Q: What are the two sequences?

A: The target, a bacterial DUF2442 domain-containing protein: MNPRVKAVKPNPDYTITLVFTNGEVKRFDVKPYLHVGIFRQLKDKSIFNSVKPFLGSVQWEHGQDFCPDTLYMDSVPEAA

The starting design, a 70-residue minibinder: GKYIAITLELEIDGKKQLVRVPVDITGYDESKLTPENFLNYITKGELQPGETVPLSKENAKKVYEKMFNQ

Q: Where does the binder sit?

A: Its first strand pairs with the target's backbone at G63 and D65, and its second lies by target F54, L55 and C67. Binder loops and the second helix meet the target between P32 and R40. All structures and binding changes here are computed from modelled interfaces, not measured. Each round is compared with the reference, the best design so far.

Q: What does K2Q/R20K do in round 1?

A: Binder K2, in a loop, rests on target Y33 and hydrogen-bonds to P32's backbone. Binder R20, on strand 2, salt-bridges target D65, touches P68 and hydrogen-bonds to the backbone of F54 and L55. Computed binding goes down. Q2 only grazes its partners, while K20 keeps the salt bridge but bonds to target F66's backbone instead. Lysine probably cannot match arginine's spread of hydrogen bonds, though either mutation could be responsible.

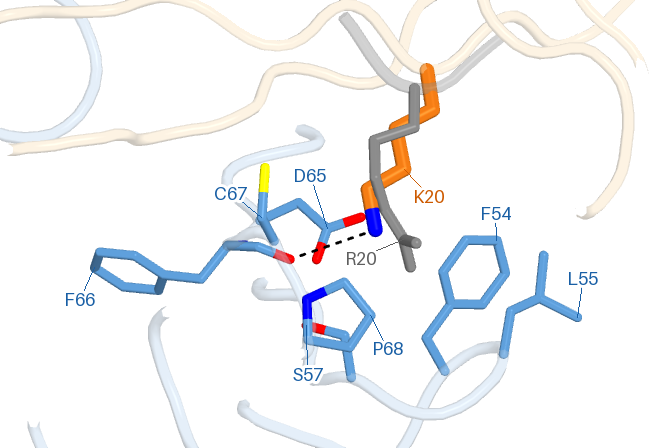
R20K near target F54, L55, D65 and F66, with the old side chain gray, the new one orange and target residues blue. The close-ups each come from a single predicted structure, whose polar contacts are dashed; the text goes by what most predictions agree on, which may be fewer bonds.

Q: Round 2 is L18M. What happens?

A: Binder L18, on strand 2, lies against target F54. Computed binding holds about level. M18 has no lasting contact, and binder K2 loses its hydrogen bond, so neither interaction seems essential.

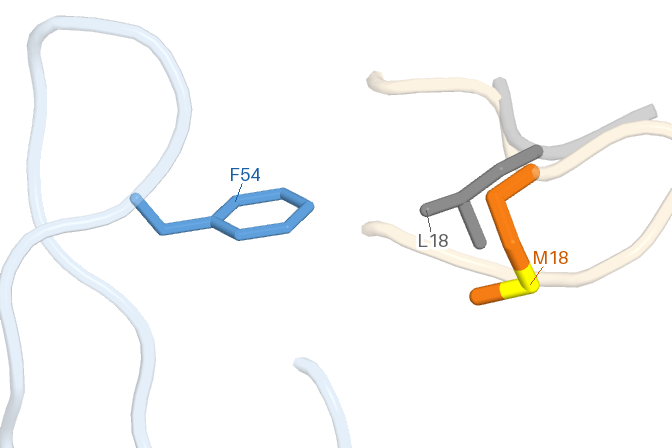
L18M beside target F54.

Q: And R20K/F68Y in round 3?

A: This changes the binder arginine at target D65 along with binder F68, which sits on helix 2 against target G37. The modelled interface deteriorates sharply, and no reliable placement emerges. Lysine allowed one in round 1, so the added hydroxyl may be unwelcome, but it is not tested alone.

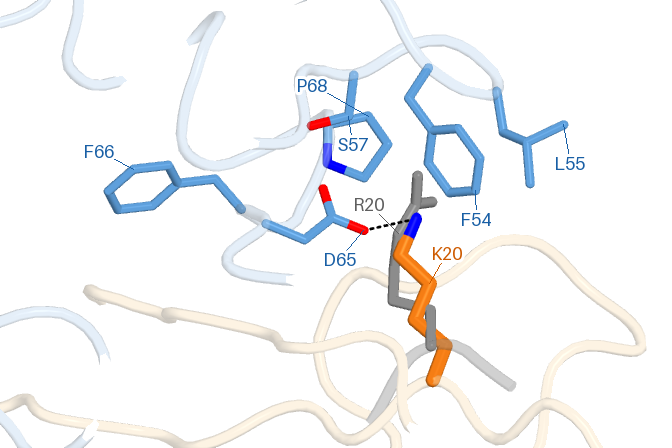
R20K near target F54, L55 and D65.

Q: What about E30L in round 4?

A: Binder E30, in a loop, forms a salt bridge with target R40. Computed binding goes down. L30 touches target V36, while binder I25 loses V36 and binder Y28 loses target H35. The greasy side chain may disturb how this loop sits.

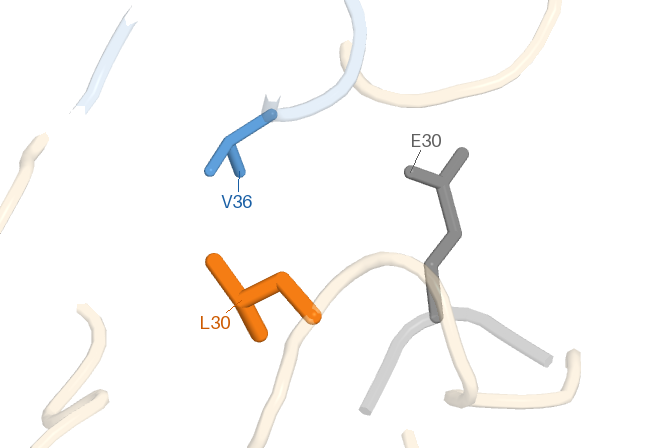
E30L by target V36, with the old binder laid onto the new pose.

Q: How does Y3L/R20Q fare in round 5?

A: Binder Y3, on strand 1, only brushes target Y33, F66 and T70, while R20 bridges to target D65. Computed binding goes down steeply, leaving the binder's position uncertain. Neutral glutamine cannot form the salt bridge, a plausible cause, though Y3L may contribute.

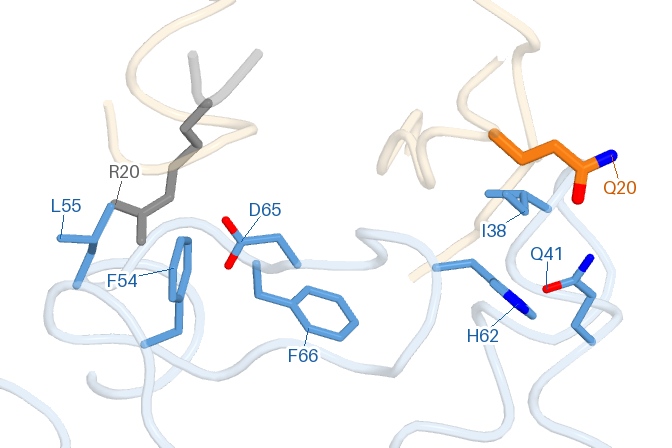
R20Q near target F54, L55 and D65, with the variant laid onto the earlier pose.

Q: What follows from G1S/K62I in round 6?

A: Neither binder G1, at the chain's start, nor K62, on helix 2, has a persistent target contact. The modelled interface improves, and this becomes the reference. S1 skims target D74, and I62 stays clear. Binder I6 gains target I38, while binder K66 loses its bond to target H62's backbone. The helix may settle differently, but the contacts give no clear explanation.

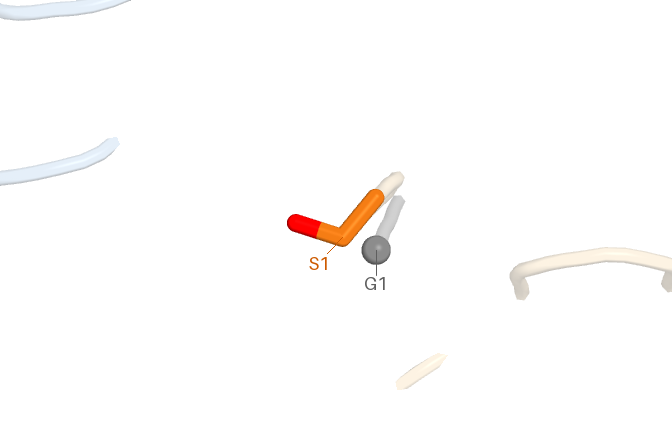
G1S, with no target residue close enough to draw.

Q: Round 7 brings P22D/L39M. What is the result?

A: Binder P22, on strand 2, leans on target C67, while L39, on helix 1, makes no regular contact. Computed binding goes up, and both mutations are kept. D22 only grazes C67, M39 stays off the target, and binder F68 gains target V36. Replacing proline may relax the strand, though neither mutation can be credited separately.

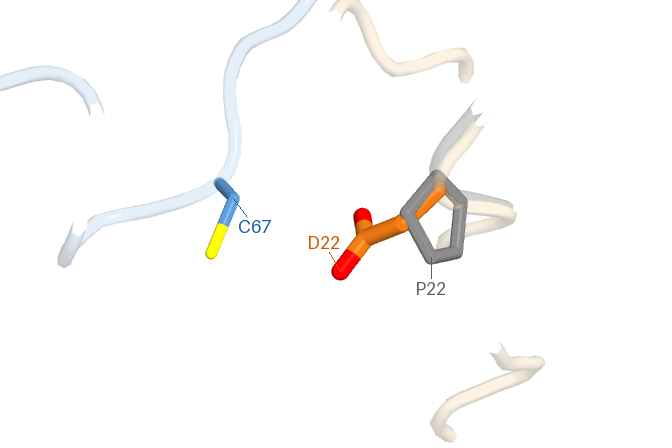
P22D beside target C67.

Q: What does Y3F/F68T do in round 8?

A: Binder Y3 lies lightly by target Y33, F66 and T70, and binder F68 now covers target V36 and G37. The modelled interface deteriorates badly. The binder shifts, neither new residue holds a contact, and binder I6 loses target I38 and G63. Threonine is probably too small to replace the ring, although the lost tyrosine hydroxyl could also matter.

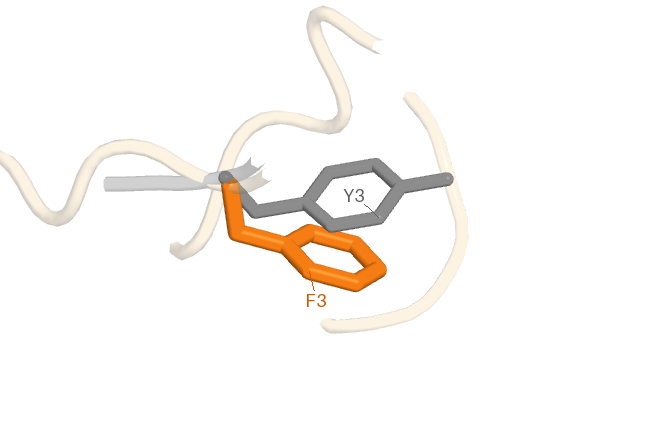
Y3F, with the old binder laid onto the new pose and no target residue close enough to draw.

Q: And R20D/Y28H in round 9?

A: Binder R20 engages target D65, P68 and L55's backbone, and binder Y28, in a loop, rests on target V36. Computed binding goes down heavily, with no dependable arrangement. Aspartate would put a negative charge near D65, and histidine offers V36 a smaller, more polar ring.

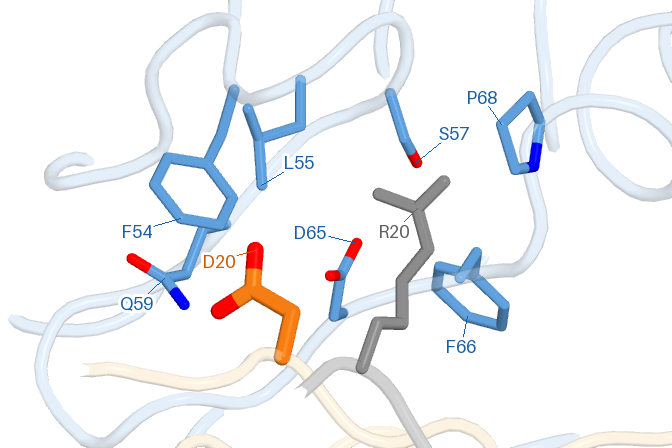
R20D near target L55, D65 and P68, with the variant laid onto the earlier pose.

Q: What about R20D alone, in round 10?

A: The same arginine at target D65 is replaced, with binder Y28 intact. Again the modelled interface deteriorates severely, and the placement is unresolved. R20D is therefore enough by itself, probably through charge repulsion and lost hydrogen bonds. The effect of Y28H remains unknown.

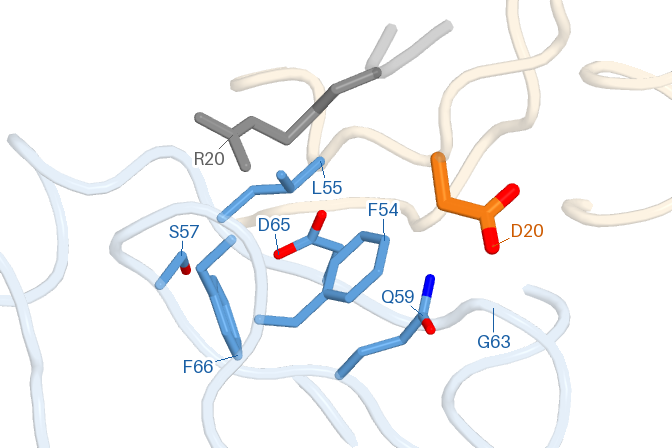
R20D near target F54, L55 and D65, with the variant laid onto the earlier pose.

Q: Round 11 tries I4A/A5L. What happens?

A: Both are on binder strand 1. I4 nestles against target Y33 and F39, while A5 pairs with target D65's backbone and touches F66. Computed binding goes far down, and the model cannot settle on a complex. Alanine likely leaves the aromatic patch uncovered, and leucine may fit poorly, but their effects cannot be separated.

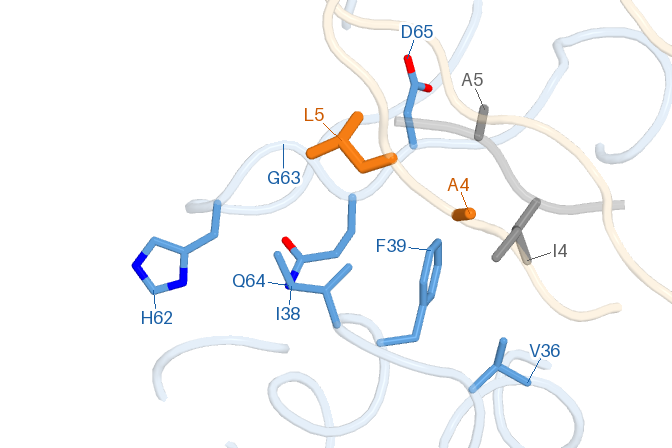
I4A/A5L near target F39 and D65, with the variant laid onto the earlier pose.

Q: What does A5S do in round 12?

A: It adds a hydroxyl to the binder alanine beside target D65 and F66. Computed binding is essentially unchanged, so the reference stays. S5 keeps those contacts and hydrogen-bonds to target C67's backbone. That bond may only repay the cost of taking the hydroxyl out of water.

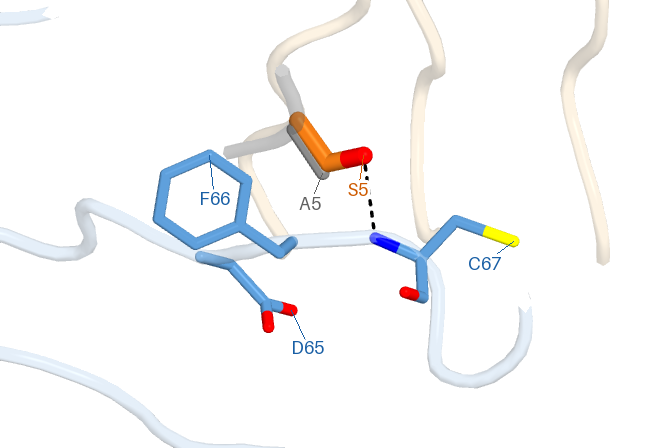
A5S beside target D65, F66 and C67.

Q: And K2H in round 13?

A: Binder K2 lies along target Y33 and bonds to P32's backbone. The modelled interface deteriorates markedly. H2 makes only glancing contact with Y33. Since the hydrogen bond vanishes harmlessly in round 2, lysine's long chain or its charge is the likelier loss.

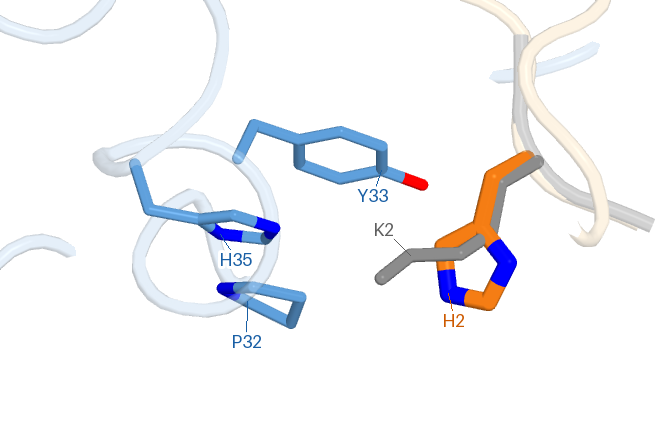
K2H near target P32, Y33 and H35.

Q: How does E30R fare in round 14?

A: It reverses the charge of the binder's loop glutamate, which salt-bridges target R40. Computed binding goes up, giving a new reference. R30 has no sustained target contact, so the contacts do not explain the gain. The bridge appears dispensable, which suggests that round 4's decline comes from leucine itself.

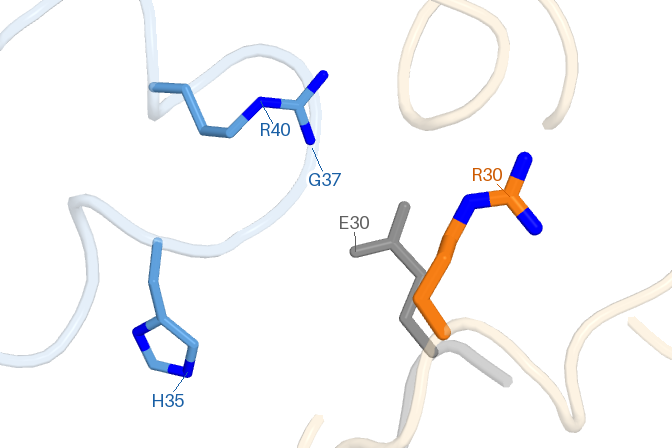
E30R near target H35, G37 and R40.

Q: Round 15 is A5Y/P49R. What is the outcome?

A: Binder A5 sits against target D65 and F66, while binder P49 is in a loop with no stable contact. Computed binding goes down. Y5 keeps the backbone pairing and reaches target C67, and R49 stays clear. Binder I6, R20 and F68 lose target I38, P68 and V36 respectively, despite some gains elsewhere. The large ring may nudge the binder aside, or losing proline may alter its loop.

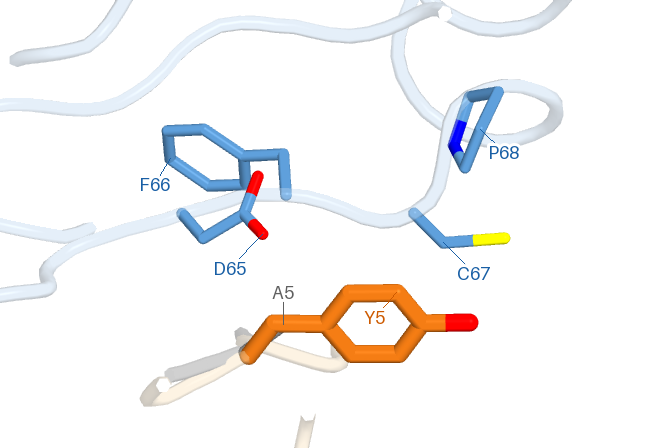
A5Y beside target D65, F66, C67 and P68.

Q: What about A5N/F68H in round 16?

A: Binder A5 pairs with target D65, and binder F68 lies over target V36 and G37. The modelled interface deteriorates drastically, with no trustworthy docking. Both mutations put polar groups where nonpolar ones sat, and either could be the cause.

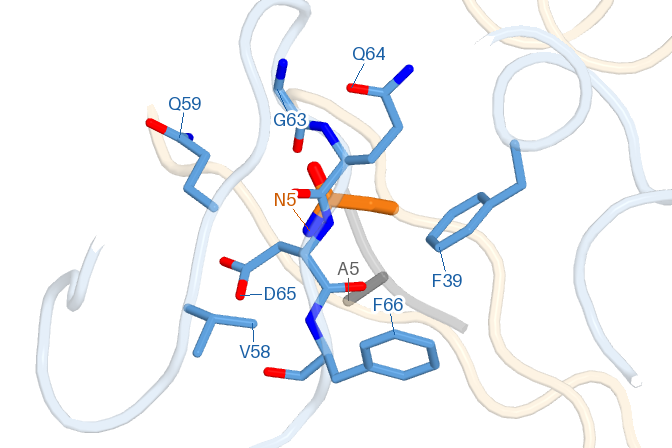
A5N near target Q64, D65 and F66, with the variant laid onto the earlier pose.

Q: Which design is best overall?

A: The one from round 14, carrying G1S/P22D/E30R/L39M/K62I. Its computed binding is far above the start's, and its interface is confidently predicted.

Its sequence: SKYIAITLELEIDGKKQLVRVDVDITGYDRSKLTPENFMNYITKGELQPGETVPLSKENAKIVYEKMFNQ

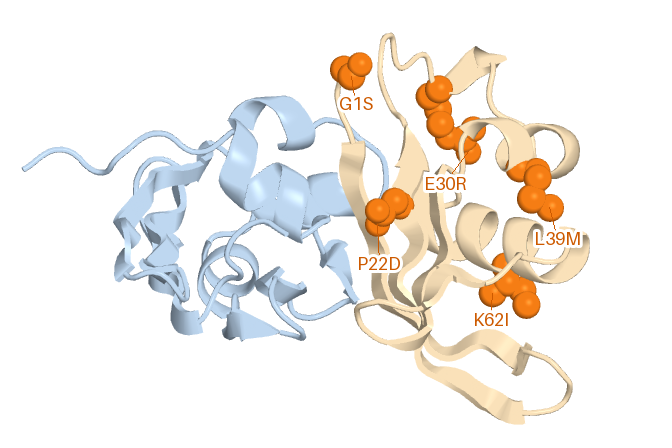
The final complex, with the target pale blue, the binder pale orange and side chains that differ from the start as orange spheres.

Q: What does this target want from a binder?

A: The predictions favor a strand that pairs with target D65 and G63 through binder positions 5 and 7, with a small alanine or serine at 5. They favor arginine at binder 20, reaching target D65 and the backbone of F54 and L55, and lysine at binder 2 along target Y33.

Hydrophobic cover comes from binder I4 on target Y33 and F39, I6 on I38, and I25, Y28 and F68 around V36, while binder M67 pairs with target I38's backbone. Every variant replacing I4, Y28 or F68 fares much worse, though always alongside another mutation.

The predictions argue against aspartate at binder 20, histidine at 2 and leucine at 30, and less certainly against larger residues at 5 or polar ones at 68. The gains come from residues that end up with little or no target contact, so the favored course is to preserve the central contacts and vary their surroundings.